Target, the Leptospira UPF0102 protein LA_2381: MSKLKKRKGDEGESIASNFLISLDHEILKRNYRFLHCEIDIISVKEEVLYFSEVKFWKEFKFFDPRFTFNLAKQTKMRKAAKGFLAENLSFQNHFVSFCLVSVNEKKGCKYYLDLF

Starting binder, a nanobody: QVQLVESGGGSVQAGGSLRLSCAASGSTSRIKAMGWFRQAPGKEREGVAALNTRDGSTYYADSVKGRFTVSLDNAKNTVYLQMNSLKPEDTALYYCAALYLLIYSPGNEVYRTYWGQGTQVTVSA

Modelled complex:
Amino acid sequence: MSKLKKRKGDEGESIASNFLISLDHEILKRNYRFLHCEIDIISVKEEVLYFSEVKFWKEFKFFDPRFTFNLAKQTKMRKAAKGFLAENLSFQNHFVSFCLVSVNEKKGCKYYLDLF
Amino acid sequence: QVQLVESGGGSVQAGGSLRLSCAASGSTSRIKAMGWFRQAPGKEREGVAALNTRDGSTYYADSVKGRFTVSLDNAKNTVYLQMNSLKPEDTALYYCAALYLLIYSPGNEVYRTYWGQGTQVTVSA
């Protein structure tokens, strides 16, 4: 992975994080890892924990984003979420949402809730 | 805001066909995509087929291409899944899902997925 792609990825996550904050989310963790499973952003709003993947796109595509997550990715995200909840017992009664934040070159965001 | 009701599930022998229906009610004008997901016992939910409600484009999982067809009746706000040449591995609880536009602002959009309760499809050898 080139240095430029890594920097754009980090910038994309910062844009997504600021977008979630603008929606009154509290950011709990970025780049969370548990047993080789990853969550890009963990946030909370009211009684819901949001486990979000961030994708950077040059231009947004018109397709169903629910197919972005193959079965292996879904499994890894659920495993990481279970790890986070085991480490943070105060959230065990919260609802959980698995999400995608798509970010484009113009810093626009499309946020998708409850994908799986 | 949106309710989804699936129907058409049942039992069929391998090689048979079934047609699933999903009727959407409520604030349906903001539904931007509809589709079908399935969950077999002990497995995670997986996408099967989806349709973009604006332009009618469709998406299929590789495992169902050529056998399943998704279609939409706009007048009834109903999406269908025609399942042909069914195999035992297609046995699962099938869920309808709708991608709903919650918040629109220039450059920033928020979507929610509404899920149906599911309809069982069982394919015997």

The site centers on a target strand running from Gly108 to Leu113, with neighboring loops and helices. The nanobody's CDR3 loop pairs with this strand through backbone hydrogen bonds, while CDR2 and the framework meet target residues between Phe62 and Arg78. Numbering is sequential along each chain and follows no antibody scheme. Every structure and binding outcome here is computed, and none comes from experiment. Each variant is built on the baseline, the best design so far.

Q: Binder Val110, in CDR3, rests against target Tyr111 and Leu113. Would Val110Trp be a step backward?

A: Yes, predicted binding worsens sharply, and the variant is dropped. It has no reliable modelled pose. The bulky indole may not fit where valine sits against the strand.

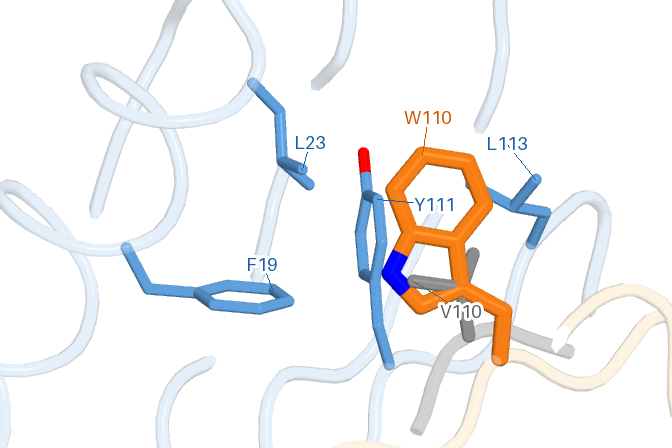
Val110Trp near target Phe19, Leu23, Tyr111 and Leu113, with the old side chain gray, the new one orange and target residues blue. The close-ups each come from a single predicted structure, whose polar contacts are dashed; a bond that most other predictions lack is treated as absent in the text.

Q: Binder Met34, in CDR1, has no consistent target contact. Does Met34Trp improve complementarity at the interface?

A: No, predicted binding is essentially unchanged, so Met34 stays. Tryptophan only grazes target Asp64, probably too lightly to matter.

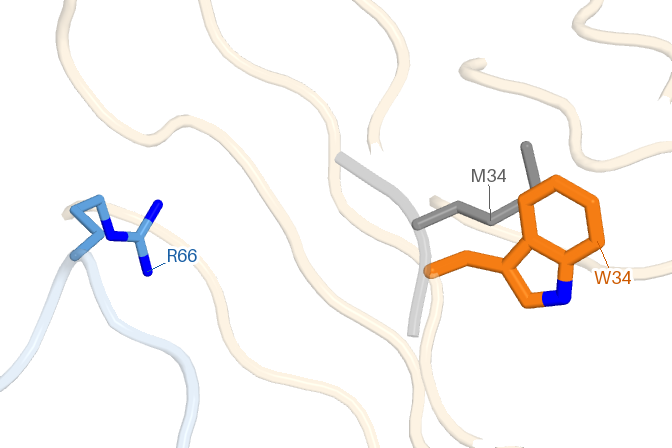
Met34Trp shown with target Arg66.

Q: In CDR3, binder Glu109 forms a salt bridge with target Lys110, and binder Tyr111 lies against target Lys110 and Tyr112. Both also pair with the strand's backbone. Is Glu109Ile + Tyr111Met an upgrade over the baseline?

A: No, it is a large predicted downgrade, with no dependable pose. Removing a charge pair and an aromatic ring may undermine the strand pairing, though the two effects cannot be separated.

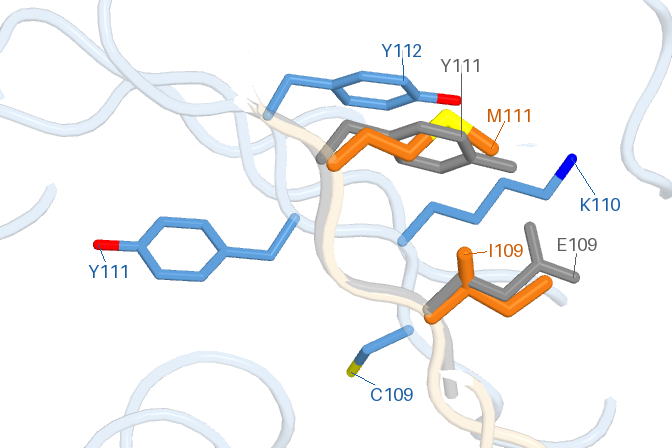
Glu109Ile + Tyr111Met along target Cys109, Lys110, Tyr111 and Tyr112.

Q: Does Val110Asn, which replaces the binder valine beside target Tyr111 and Leu113, help or harm binding?

A: It greatly harms predicted binding, and the binder cannot be placed with confidence. Asparagine is near valine in size but polar. Together with the tryptophan result, this suggests a need for a compact, nonpolar side chain.

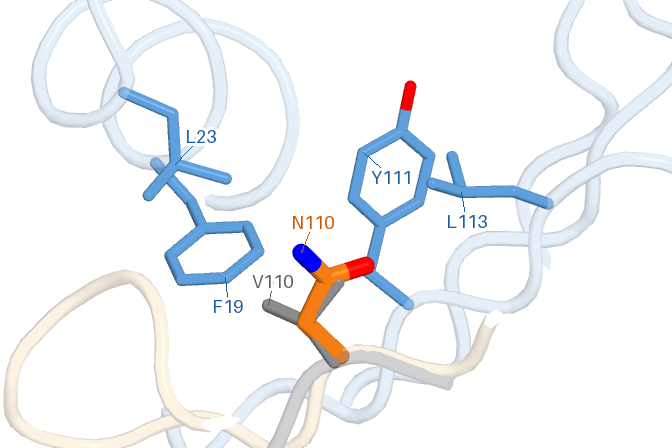
Val110Asn overlaid on the baseline's pose, with target Phe19, Leu23, Tyr111 and Leu113.

Q: In CDR3, binder Leu102 brushes target Leu113, while binder Thr113 hydrogen-bonds to that residue's backbone and touches target Asp114. Would Leu102Tyr + Thr113Tyr be a step backward?

A: Yes, computed binding worsens. Binder Tyr102 finds no lasting contact, while Tyr113 keeps the backbone pairing and meets target Pro65, Asp114 and Leu115. Threonine's additional hydrogen bond is lost, which may contribute, but either mutation could be responsible.

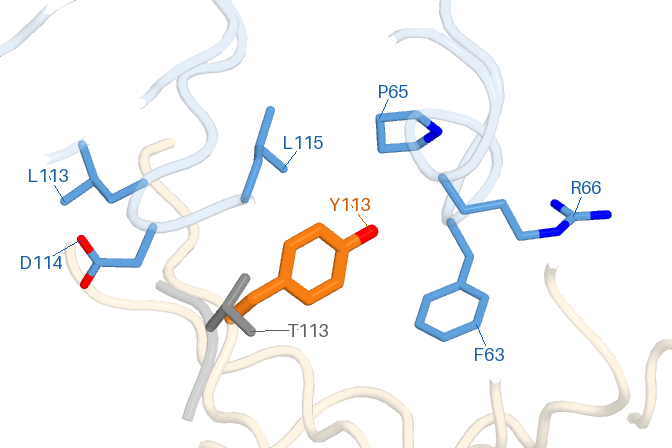
Thr113Tyr among target Pro65, Leu113, Asp114 and Leu115.

Q: Binder Ala33, in CDR1, just reaches target Arg66, and binder Tyr111 lies against target Lys110 and Tyr112. Does Ala33Tyr + Tyr111Trp improve the fit to the target?

A: No, modelled binding weakens. Binder Tyr33 gains contact with target Phe63 and Asp64, while Trp111 keeps its backbone bonds and target Tyr112 but loses Lys110. The larger ring may suit the strand less well, although it is not tested alone.

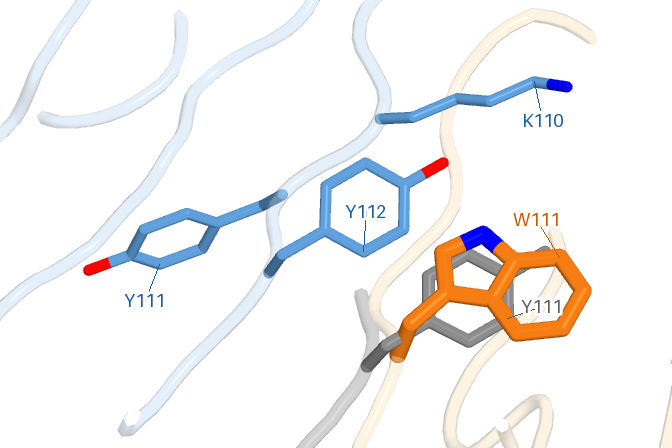
Tyr111Trp beside target Lys110, Tyr111 and Tyr112.

Q: Binder Arg112, in CDR3, touches target Leu113 and forms a salt bridge with Asp114, and binder Thr113 contacts the same pair. Is Arg112Phe + Thr113Tyr an upgrade?

A: No, it is a predicted downgrade. Binder Phe112 touches both residues but cannot form the salt bridge. Binder Tyr113 reaches target Phe63, Arg66, Tyr112 and Leu115 but lacks threonine's extra hydrogen bond. The added packing apparently does not repay the polar losses.

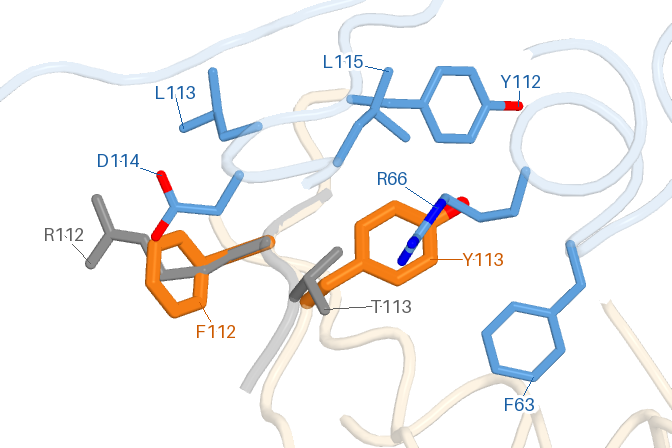
Arg112Phe + Thr113Tyr with target Phe63, Arg66 and Tyr112 through Leu115.

Q: Binder Asn108, in CDR3, leans on target Phe19 and hydrogen-bonds to the backbone of Cys109. Does Asn108His help or harm?

A: Neither, really, in the prediction, so the starting design remains the baseline. Histidine touches both residues without the hydrogen bond, so that bond seems dispensable or offset by packing.

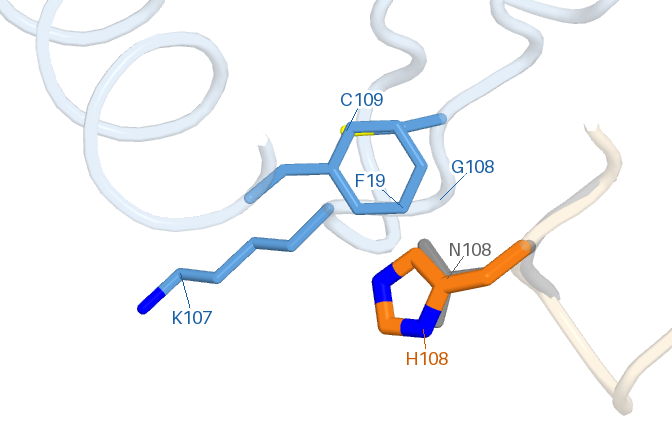
Asn108His near target Phe19 and Cys109.

Q: Binder Thr113 bonds to the backbone of target Leu113 and touches Asp114. Would Thr113Gln be a step backward?

A: No, it is a step forward for predicted binding and becomes the baseline. Glutamine keeps the backbone pairing and adds hydrogen bonds to target Arg66 and the backbone of Leu115. Its longer polar side chain plausibly reaches partners that threonine cannot. Elsewhere, binder Glu46 gains contact with target Leu71.

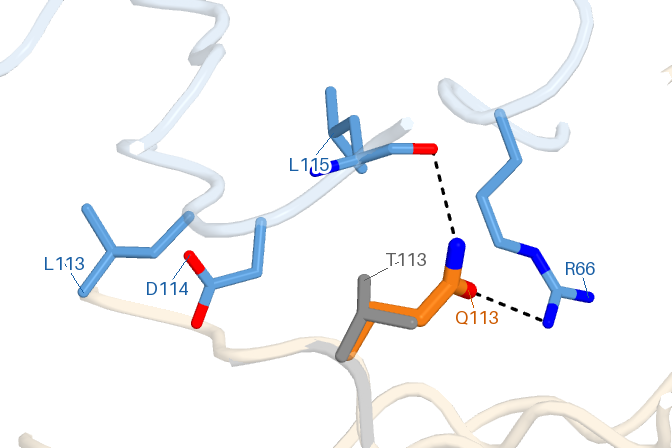
Thr113Gln with target Arg66, Leu113, Asp114 and Leu115.

Q: Binder Tyr59, in CDR2, hydrogen-bonds to the backbone of target Phe62 and touches Phe63, Asp64 and Phe67. Does Tyr59Phe improve complementarity?

A: No, computed binding is about the same, and Tyr59 stays. Phenylalanine sits against target Phe62, Asp64 and Phe67, suggesting that the hydroxyl adds little on this largely aromatic patch.

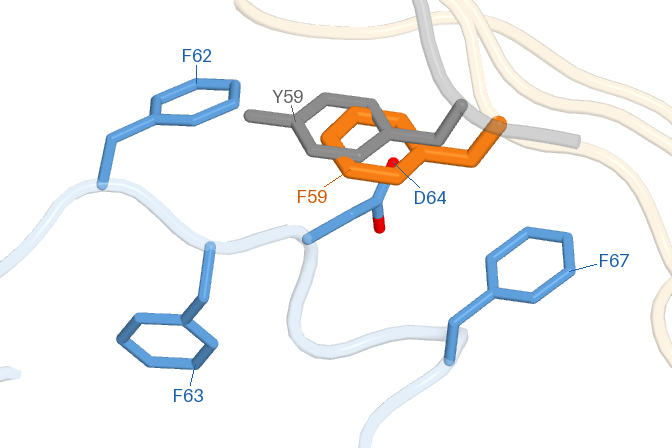
Tyr59Phe among target Phe62, Phe63, Asp64 and Phe67.

Q: Binder Asn108 contacts target Phe19 and Cys109, and binder Gln113 bonds to target Arg66, Leu113 and Leu115. Is Asn108Phe + Gln113Val an upgrade over the baseline?

A: No, it is a steep predicted downgrade. Binder Phe108 keeps both neighbors but loses the hydrogen bond, and Val113 retains only the backbone pairing. The binder shifts, breaking the salt bridge between its Glu44 and target Arg78. Losing glutamine's bonds is a plausible cause, but Phe108 may share the blame.

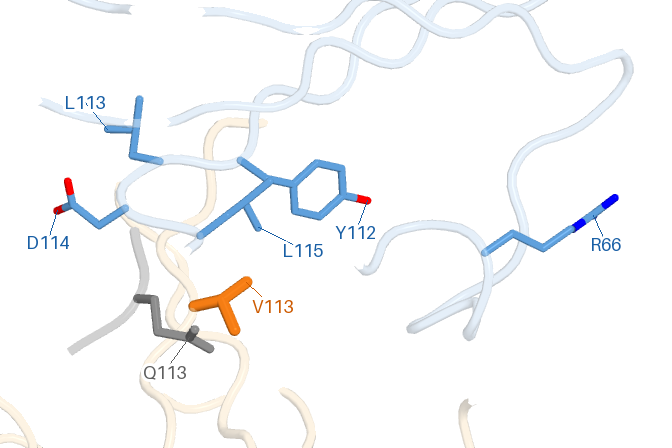
Gln113Val with target Arg66 and Tyr112 through Leu115.

Q: Binder Asn52, in CDR2, makes no persistent contact with the target. Does Asn52His help or harm?

A: Neither: expected binding hardly moves, and Asn52 is retained. Histidine merely skims target Phe62, probably burying little surface.

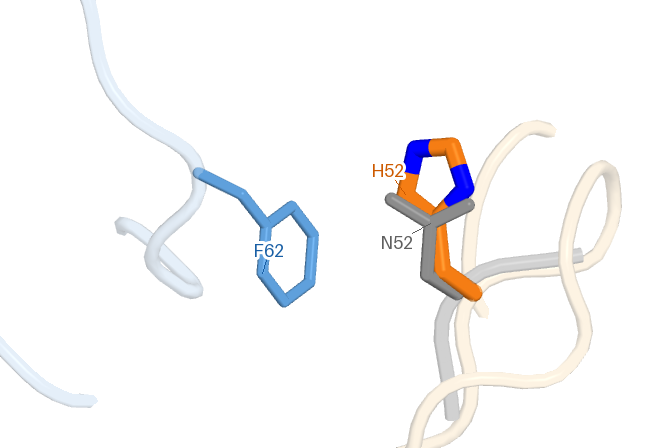
Asn52His beside target Phe62.

Q: In CDR1, binder Lys32 has no regular target partner, and Gly35 grazes target Arg66. Would Lys32Arg + Gly35Lys be a step backward?

A: No, it is a large predicted step forward, and both mutations join the baseline. Binder Arg32 only brushes target Phe63, as Lys35 does target Thr68 and Leu115, so these contacts do not explain the gain. The pose shifts, bringing binder Gln113 against target Leu115 and binder Trp115 against target Phe116, while contacts with target Pro65 and Arg66 are lost. This reseating may be the benefit.

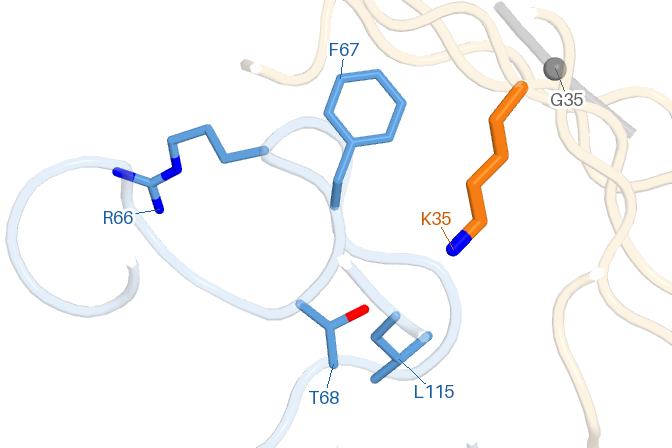
Gly35Lys near target Arg66, Phe67, Thr68 and Leu115.

Q: In CDR3, binder Gly107 pairs with the backbone of target Cys109, and binder Gln113 bonds to target Leu113 and Leu115. Does Gly107Asn + Gln113Val improve the interface?

A: No, modelled binding becomes far worse. Both positions keep their strand pairing, but valine touches target Tyr112 and loses Leu115. The pose moves, and binder Glu44 again loses target Arg78. Both Val113 variants share this pattern, which casts suspicion on valine without isolating it.

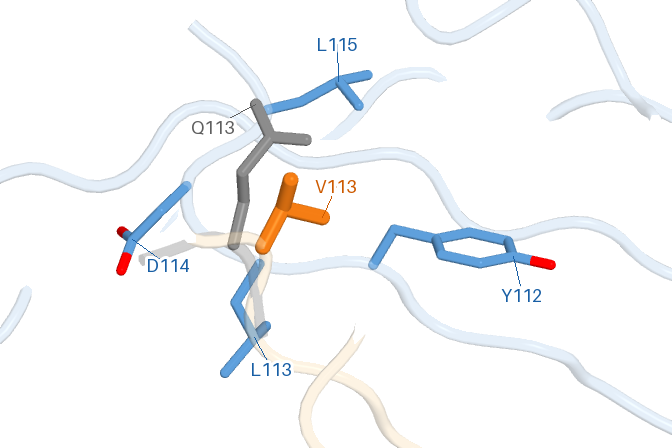
Gln113Val beside target Tyr112, Leu113, Asp114 and Leu115.

Q: Binder Lys35 lightly touches target Thr68 and Leu115, and binder Gln113 both bonds to and rests on that leucine. Is restoring the starting residues with Lys35Gly + Gln113Thr an upgrade?

A: No, it is a large predicted downgrade, so Lys35 and Gln113 stay. Glycine has no stable contact, threonine keeps only the backbone pairing, and binder Trp115 loses target Phe116. Binder Arg32 is this variant's sole difference from the start, so it appears unable to sustain the gains alone.

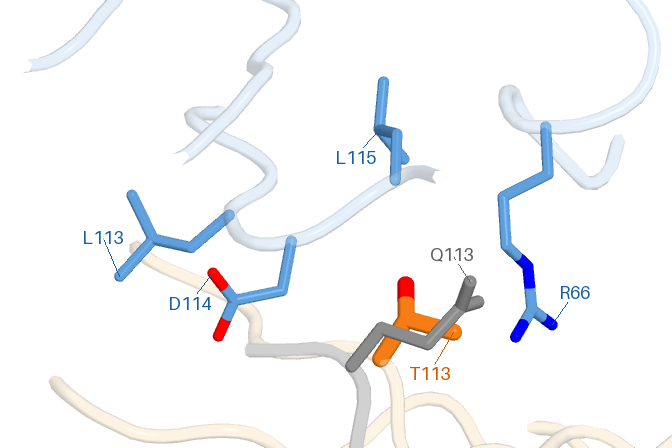
Gln113Thr with target Arg66, Leu113, Asp114 and Leu115.

Q: Binder Arg32 brushes target Phe63, while binder Tyr111 pairs with the strand and rests on target Tyr112. Does Arg32Met + Tyr111Phe help or harm?

A: It helps predicted binding, and both mutations are kept. Binder Met32 settles against target Phe62, and binder Phe111 touches target Lys110 and Tyr112 with its backbone bonds intact. Binder Lys35, Ala50 and Tyr59 also gain contact with target Phe63. Less polar side chains may suit these aromatic surroundings, though neither mutation can be credited alone.

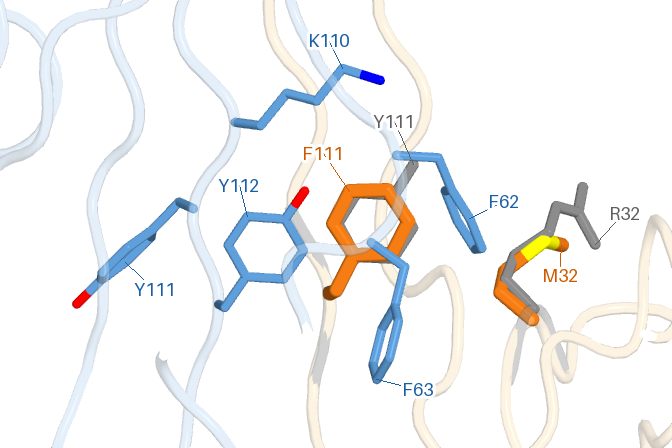
Arg32Met + Tyr111Phe with target Phe62, Phe63, Lys110 and Tyr112.

The best design overall carries Lys32Met + Gly35Lys + Tyr111Phe + Thr113Gln. Its interface is modelled with confidence, and it is predicted to bind far better than the start.

Final sequence: QVQLVESGGGSVQAGGSLRLSCAASGSTSRIMAMKWFRQAPGKEREGVAALNTRDGSTYYADSVKGRFTVSLDNAKNTVYLQMNSLKPEDTALYYCAALYLLIYSPGNEVFRQYWGQGTQVTVSA

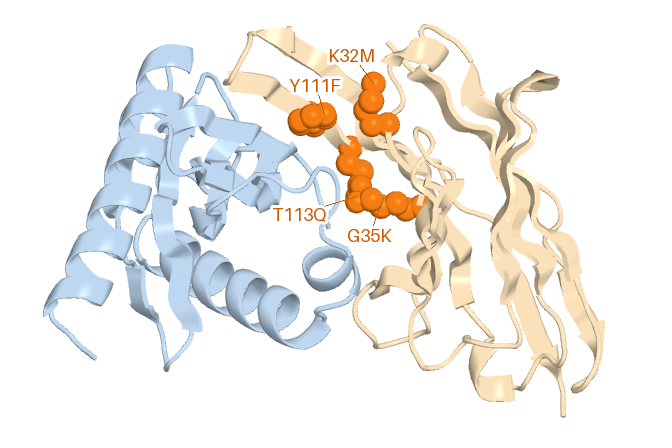
The final complex, with the target pale blue, the binder pale orange and side chains that differ from the start as orange spheres.

Against this target, the predictions favor a CDR3 that pairs with the target strand through the backbone of binder positions 107, 109, 111 and 113. Along it, they favor compact, nonpolar valine at 110, a single aromatic ring at 111, and glutamine at 113 to reach the backbone of target Leu115. The best design also keeps salt bridges from binder Glu109, Arg112 and Glu44 to target Lys110, Asp114 and Arg78, respectively.

Away from the strand, the favored design covers target Phe62 and Phe63 with binder Met32, Ala50 and Tyr59, while binder Lys35 lies against Phe63 and hydrogen-bonds to target Thr68. The predictions argue most directly against a bulky or polar residue at binder position 110. On the evidence of paired mutations only, they also disfavor valine or tyrosine at 113, methionine or tryptophan at 111, and trading the CDR3 salt bridges for hydrophobic side chains.